The target was a glyoxalase from Actinomycetota, or possibly one domain of it: MPQITQLGRVMVPVRDQDEAIAFYTEKLGFSLAADVPFGEGERWVEVAPPGGGAAFALVPPRGDYQPGRMTGIALDSTDPRADHAELKQHGVDVDDELMGGDGTVPLMFFLRDHDANQLMLVQAQS

The starting binder was a 78-residue helical minibinder: PSIRQRIINAFQRPMTVVYFLLHVEQNERFDEIDNDPEGLSEAEKAARKAEAKGIIKEKRDFYAAQAKRELEAALAAQ

Co-folded model of the target and the binder:
């Protein structure tokens, strides 16, 4: 039996780690979990959602690992409609329409961070 | 959660994946439009992207309607 305990972090490629820290903490309400020296002049940067779970490791782009990707990350929210309005008001690139919300399909929308990485925001289940 | 809510949750979870995969398909269609070898104008790109969005919406609506019928049947059998 493998001894895996959790999904610890997901790498998200960003062009500027300081701009990424500002986006995730100021716009999405994440916290700065790590910002430490790494190798020759590089930094290990992690941001984490307030409810826990995997952290985002904000890494410089390398080779084919460039910003602007579908990340496959779904963020759970207790109120996606309120979040959509708030994010839009603060200039976050959110899709214009929310989808679902009919009781069968969870309410959700797609958004992009400051480097065009795409994320889903989805109604947390009861 | 109640038995009813557990059934609802079980139908809702796969729909997140369905919508994610349809969004991947939409992005692939957009990439094909952006990279068309004939070098489409911005107006032509916008029109074709709007058409692609419509196709994807029809697919979402199809799967949502199917899931709604199955959920209603599961709740009625409860």
């Amino acid at each position: 039996m493998p001894q895996i305990t959790q999904l610890g972090r997901v790498m998200v490629p960003v062009r500027d780690q300081d701009e990424a820290i500002a986006f995730y903490t100021e716009k999405l309400g994440f916290s700065l979990a790590a910002d430490v020296p790494f190798g020759e002049g590089e930094r290990w940067v992690e941001v984490a959602p307030p409810g826990g779970g995997a952290a985002f490791a904000l890494v410089p782009p390398r080779g084919d690992y460039q910003p602007g990707r579908m990340t496959g990350i779904a963020l759970d929210s207790t109120d996606p409609r309120a979040d959509h309005a708030e994010l839009k008001q603060h200039g976050v690139d959110v899709d214009d329409e929310l989808m679902g919300g009919d009781g069968t399909v969870p309410l959700m929308f797609f958004l992009r961070d400051h480097d065009a990485n795409q994320l889903m925001l989805v109604q947390a289940q009861s | 959660p109640s038995i009813r809510q557990r059934i609802i949750n079980a139908f809702q979870r796969p729909m997140t994946v369905v919508y994610f995969l349809l969004h991947v398909e939409q992005n692939e269609r957009f990439d094909e439009i952006d990279n068309d070898p004939e070098g489409l104008s911005e107006a032509e790109k916008a029109a074709r992207k709007a058409e692609a969005k419509g196709i994807i919406k029809e697919k979402r609506d199809f799967y949502a309607a199917q899931a709604k019928r199955e959920l209603e049947a599961a709740l009625a059998a409860q």

The site was a largely hydrophobic patch of the target, with M108, F110, Q118, M120 and V122 on strands, flanked by loops carrying M70, G72, M99, G103 to P106, Q125 and S126. The binder laid its first helix across it, while R60 and L71 reached in from the second. Every structure and change in binding described here was computed, and none was measured at the bench. Each mutant was built on the baseline, the best design up to that point.

The first mutant was F11Y/H23K/A64E/L71Y. Binder H23 had rested on target M70 and F110 and hydrogen-bonded to Q118, L71 had leaned on target T104, and F11 and A64 had grazed the same loop. Evaluated in the model, the combination hurt binding. K23 kept the histidine's partners and gained a salt bridge to target D95, but brought its positive charge close to R112. Binder R60 paired with target E97, while Q5 and N9 lost contacts with the target's tail. Those losses and the repulsion may have outweighed the new salt bridges.

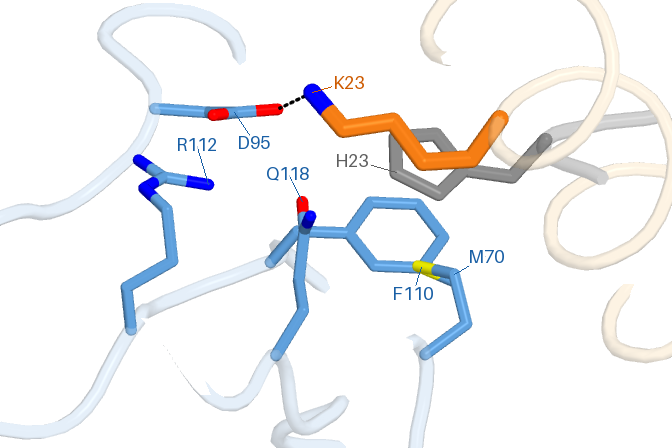
H23K beside target M70, D95, F110, R112 and Q118, with the old side chain gray, the new one orange and target residues blue. These views use one predicted model apiece and draw its polar contacts as dashes; the text follows the consensus of the predictions, so the two can differ.

In Q12S/F20L/K68E, the binder's Q12 had hydrogen-bonded to the backbone of target G103 and touched T104 and P106, F20 had covered target M70, G72 and M120, and K68 had brushed T104. Predicted engagement was reduced relative to the baseline, and the model could not place the binder reliably. Serine may have been too short to reach the loop, and leucine lacks the ring's broad face.

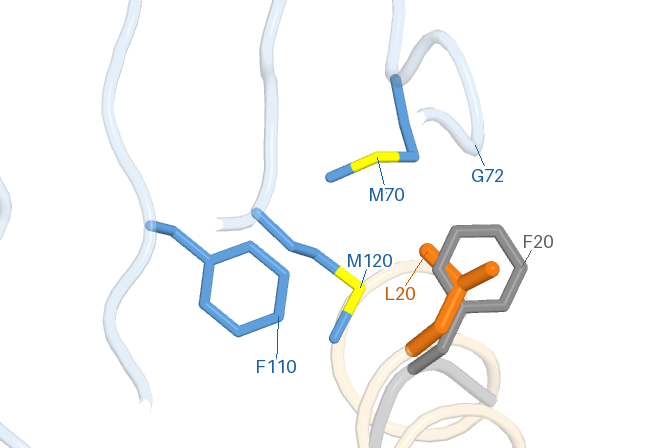
F20L with target M70, G72, F110 and M120.

N9D/R60P/A64V/L71Y replaced the asparagine that bonded to target Q125 and S126, the arginine lying against target M99, and two residues near target T104. This variant was predicted to bind far less avidly than the baseline, with no trustworthy arrangement to inspect. Aspartate lacks the amide's hydrogen-bond donor, and proline probably disturbed the second helix.

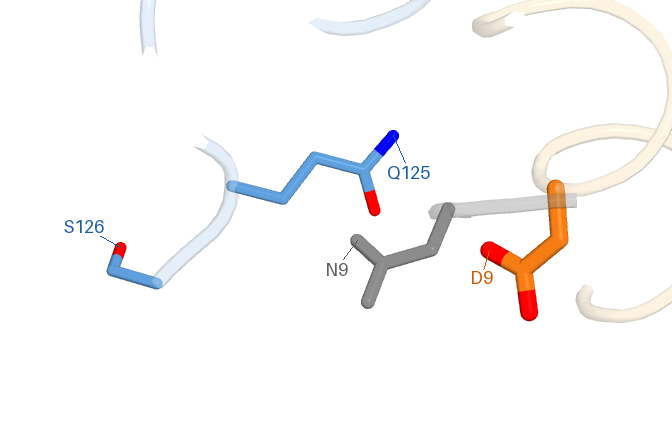
N9D with target Q125 and S126.

Of the residues changed in H23G/R29L/D36P/D61E, only H23 had engaged the target, at M70, F110 and Q118. The computed effect on binding was severely detrimental, and the docking became uncertain. Glycine was my first suspect, since it removes the side chain and favors helix poorly, though the other mutations could have contributed.

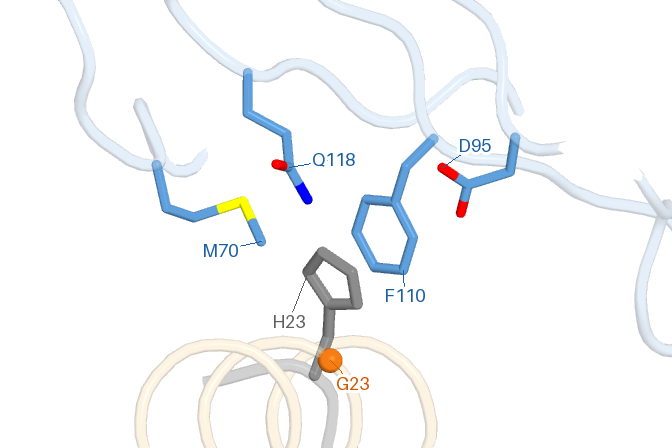
H23G with target M70, D95, F110 and Q118.

F11I/L21E/H23Q/E32A changed the same histidine, along with F11 at the edge of target T104 and two residues off the interface. The prediction was that it strengthened binding, and it became the baseline. Q23 lay against target M70, F110 and Q118, binder N27 picked up a hydrogen bond to Q118, and I11 still only skimmed T104. A neutral amide plausibly suited this partly greasy, partly polar spot, but the gain belonged to the set as a whole.

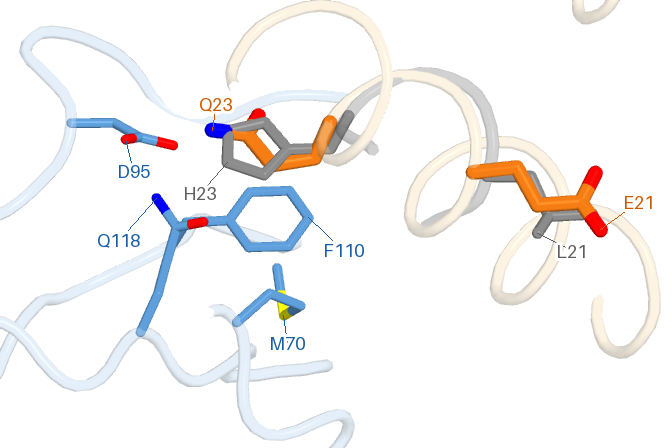
H23Q and L21E, with target M70, D95, F110 and Q118.

P1K/Y19S/A64F altered the free N-terminus, the tyrosine nestled among target M99, V105 and M108, and an alanine just touching target T104 and V105. When modelled, it hurt binding badly and gave no dependable complex. Serine would leave that hydrophobic cluster uncovered, and phenylalanine at 64 may have crowded the loop.

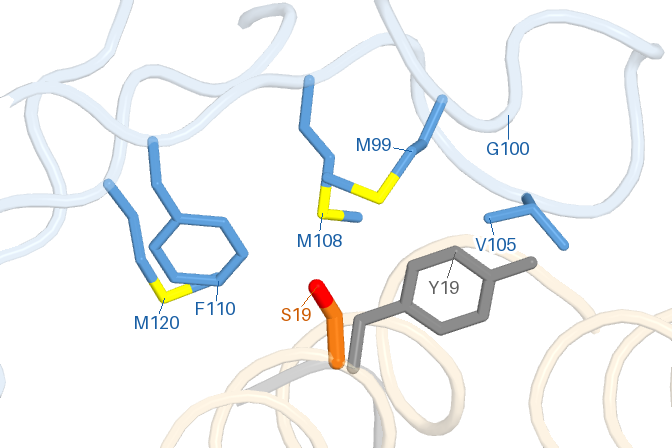
Y19S overlaid on the baseline pose, with target M99, V105, M108, F110 and M120.

R29L was tried alone, at a position with no lasting contact with the target. Predicted engagement was comparable to the baseline, which stayed as it was. The leucine found no partner on the target either, so the charge there seemed to matter little.

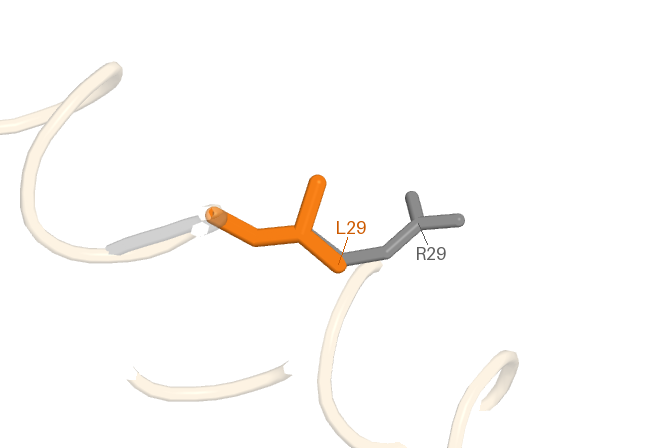
R29L, with no target residue near enough to draw.

A10S/R29L/E58Q/Q66K involved only residues that lay clear of the target. The variant was expected to bind more avidly than the baseline and replaced it. None of the new side chains engaged the target, so the contacts offered no explanation. Since R29L alone had been neutral, the gain presumably needed at least one of the others.

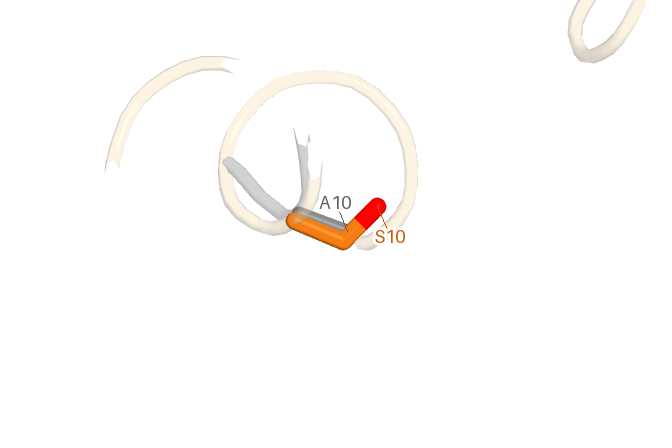
A10S, with no target residue in range.

In Q5R/Q12V/Q23W, Q5 had touched target S126, Q12 had held the target's G103 loop, and Q23 had sat against target M70, F110 and Q118. The predicted effect was strongly detrimental, leaving the binder's position unresolved. Valine cannot supply Q12's side-chain hydrogen bond, and tryptophan may have been too bulky for position 23.

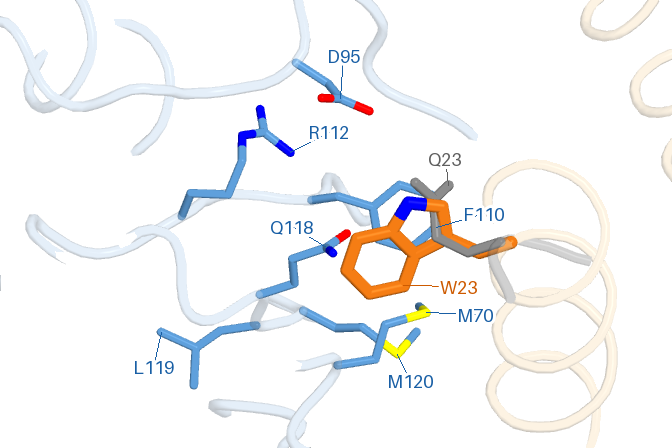
Q23W with target M70, F110, R112, Q118 and M120.

P14D removed a proline from within the first helix, where it had not been in contact with the target. By the model's estimate it strengthened binding, and it was carried forward. D14 made no contact itself, but binder Q23 gained a hydrogen bond to target Q118 while R13 lost its bond to target Q125. Proline interrupts a helix's backbone hydrogen bonding, so I inferred that replacing it let the binding helix settle better.

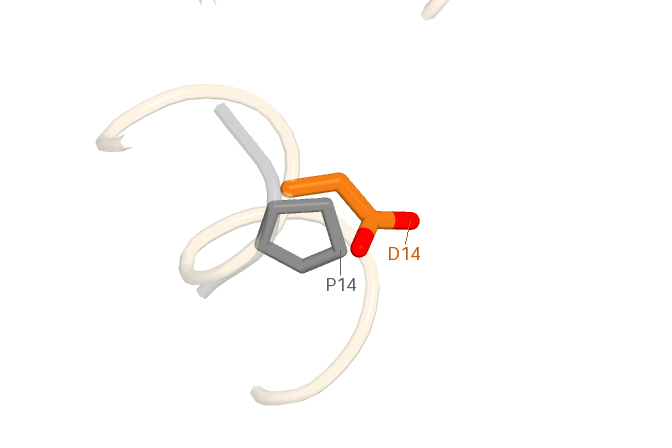
P14D, with no target residue close enough to show.

I11L/Y19M/L71F changed the tyrosine over target M99, V105 and M108, and two residues beside target T104. On evaluation, it hurt predicted binding. M19 kept V105 and M108 but no longer reached M99, and binder T16 came off target M120, while L11 and F71 behaved like their predecessors. Methionine was hydrophobic enough, but apparently could not span the patch as the ring had.

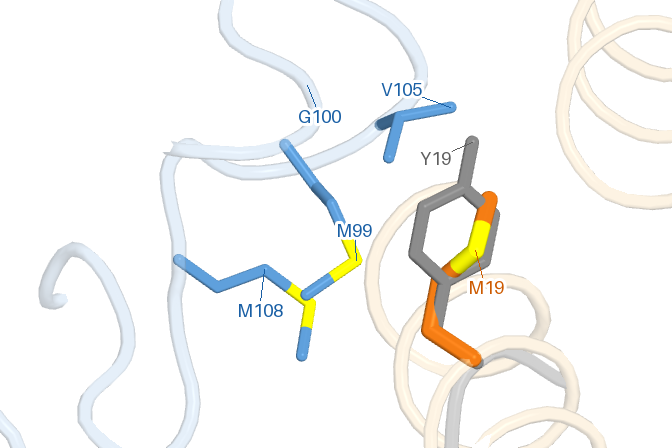
Y19M with target M99, G100, V105 and M108.

In I8T/A52V/A67G, I8 had brushed target G103, A67 had brushed target T104, and A52 had been away from the interface. Computed engagement improved, making this the new baseline. T8 and G67 remained marginal contacts, but binder M15 now lay against T104 and Q12 let go of it. Smaller side chains may have let the loop seat differently, though no mutation was tested separately.

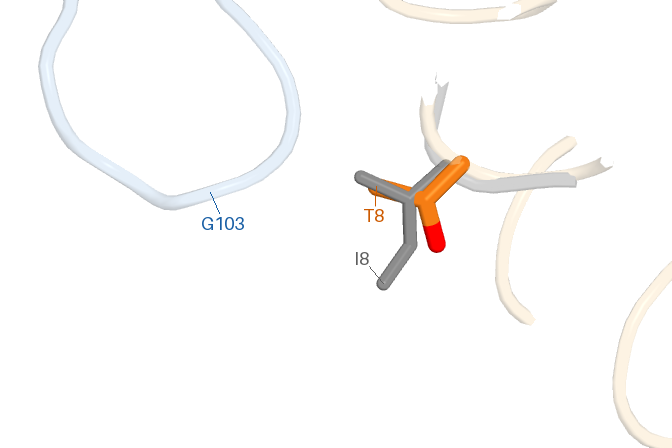
I8T beside target G103.

N9Q/I11Y/Q23A/K68L changed N9, bonded to target Q125, and Q23, bonded to target Q118 beside M70 and F110, plus two residues skirting target T104. The variant was predicted to bind much less avidly, and no credible placement emerged. Alanine gave up the hydrogen bond at one end of the interface, and the longer glutamine may have misplaced the amide at the other.

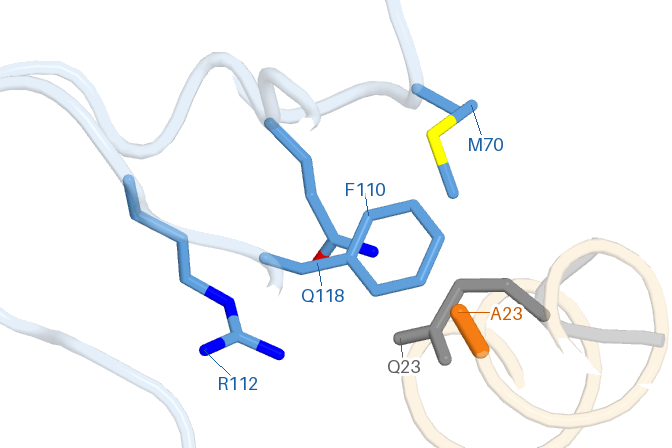
Q23A with target M70, F110, R112 and Q118.

In T16I/Q23N/N27G, T16 had rested on target M120, Q23 had bridged target M70, F110 and Q118, and N27 had lightly touched M70 and Q118. The modelled effect on binding was detrimental. N23 kept F110 and the hydrogen bond but lost M70, which binder V24 now touched. I16 shifted to target P106 and V122, G27 made no contact, and binder K68 met T104. The shorter amide and the loss of M120 were both plausible costs.

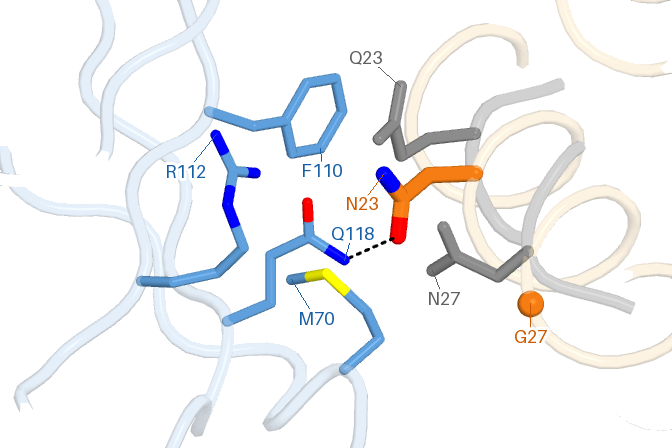
Q23N and N27G with target M70, F110, R112 and Q118.

Q12H/R13Y/F20S/Q23K replaced the side chains hydrogen-bonded to target G103, Q125 and Q118, together with the ring over target M70, G72 and M120. The prediction was that it greatly weakened binding, and the complex was too uncertain to read. Serine probably left the central hydrophobic surface bare, and lysine may again have approached target R112.

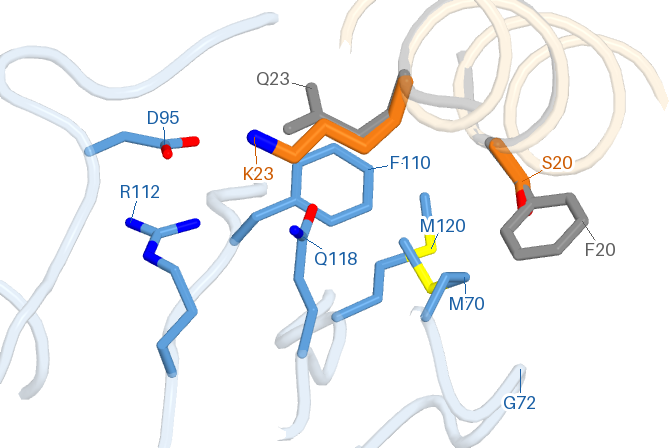
Q23K and F20S overlaid on the baseline pose, with target M70, G72, D95, F110, R112, Q118 and M120.

I11M/F20H/G67V changed that same phenylalanine and two residues at the fringe of target T104. In the computed evaluation it hurt binding severely, with no settled binding geometry. Histidine kept a ring, but a smaller, polar one, probably a poor match for the target's methionines. Valine may also have been too large at 67.

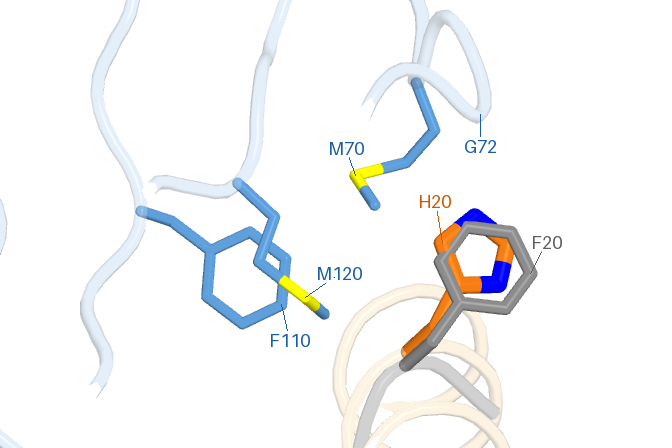
F20H with target M70, G72, F110 and M120.

In I11F/M15L/Q23F/G67A, M15 had lain along target T104 and V105, Q23 had bonded to target Q118, and the other two had skimmed T104. Predicted engagement fell far below the baseline, and the model found no convincing fit. F11 and A67 had been tolerated in the starting design, which pointed toward the other mutations. Phenylalanine cannot hydrogen-bond to Q118, and branched leucine may follow the loop less well than methionine.

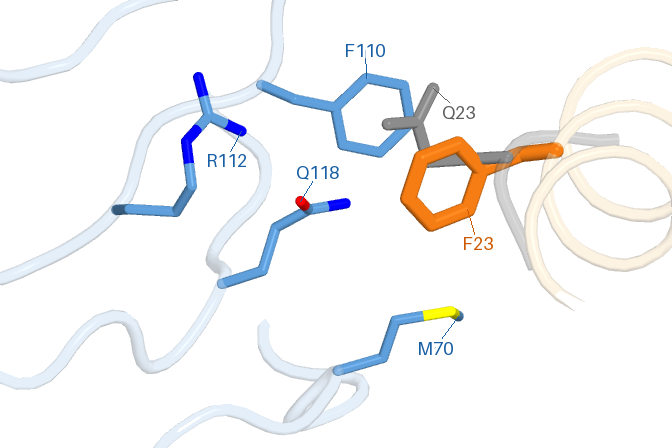
Q23F with target M70, F110, R112 and Q118.

I11F/Q23P/I56M again changed Q23 at target M70, F110 and Q118, with I11 near target T104 and the noncontacting I56. This variant was expected to bind far less avidly, and its orientation could not be pinned down. Proline would remove the amide and probably distort the binding helix as well.

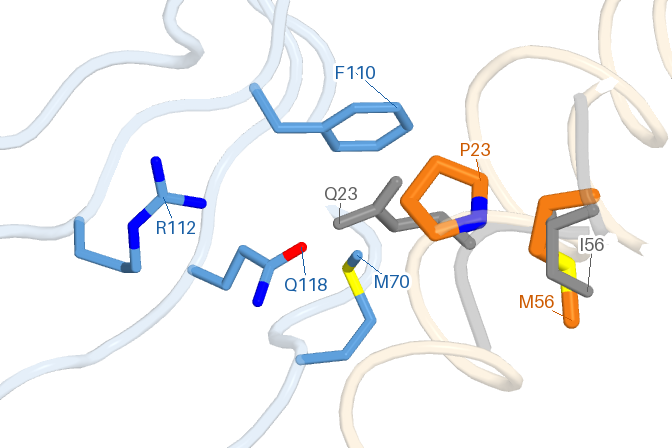
Q23P and I56M overlaid on the baseline pose, with target M70, F110, R112 and Q118.

Q12H/M15I/A64M/L71Y changed residues that had all faced the target's G103 to P106 loop, including its hydrogen-bond partner, Q12. The predicted effect was sharply detrimental, and no reliable complex formed in the model. Stiffer or larger side chains may have crowded the loop, but I could not single one out.

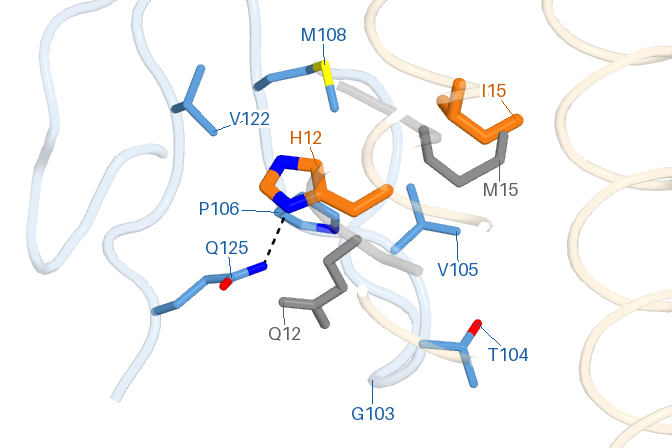
Q12H and M15I with target G103, T104, V105, P106, M108, V122 and Q125.

The best design was therefore the baseline reached with I8T/A52V/A67G, which also carried F11I/L21E/H23Q/E32A, A10S/R29L/E58Q/Q66K and P14D. It was predicted to bind far better than the start, through a confidently modelled interface in which R13 again bonded to target Q125.

Its sequence was: PSIRQRITNSIQRDMTVVYFELQVEQNELFDAIDNDPEGLSEAEKAARKAEVKGIIKQKRDFYAAKGKRELEAALAAQ

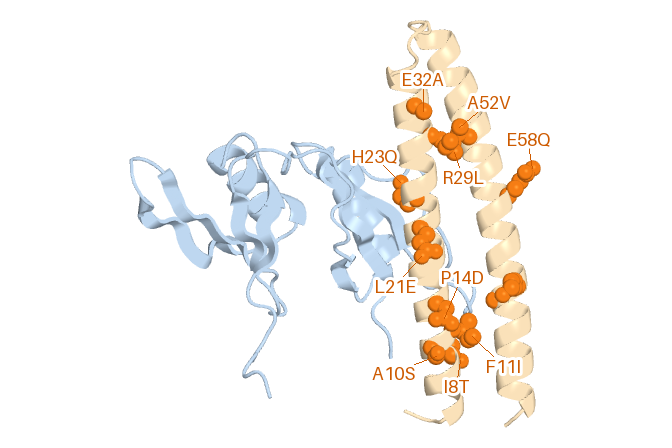
The whole final complex, with the target pale blue, the binder pale orange and side chains that differ from the start as orange spheres.

For this target, the predictions favored a helix uninterrupted by proline, with a hydrophobic middle and polar contacts on either side. The middle called for aromatic rings, Y19 over target M99, V105 and M108, and F20 over target M70, G72 and M120. Beside them, the binder's flexible M15 followed target T104 and V105, and its small T16 rested on target M120. At one end, binder N9 and R13 bonded to target Q125, and Q12 to the G103 backbone. At the other, glutamine at 23 was the favored choice, neutral and long enough to touch target M70 and F110 while bonding to Q118. From the second helix, R60 and L71 supported target M99 and T104.

The predictions argued against giving up the rings at 19 and 20, replacing the amides at 9 and 12, adding bulk at 64 or 71, and making 23 short, large and hydrophobic, or positively charged near target R112. Most of those mutations came in groups, so each warning was an inference. The predicted gains came from keeping the central contacts while changing the rim and the rest of the binder, and the only gain traced to a single mutation was the replacement of the helical proline at 14.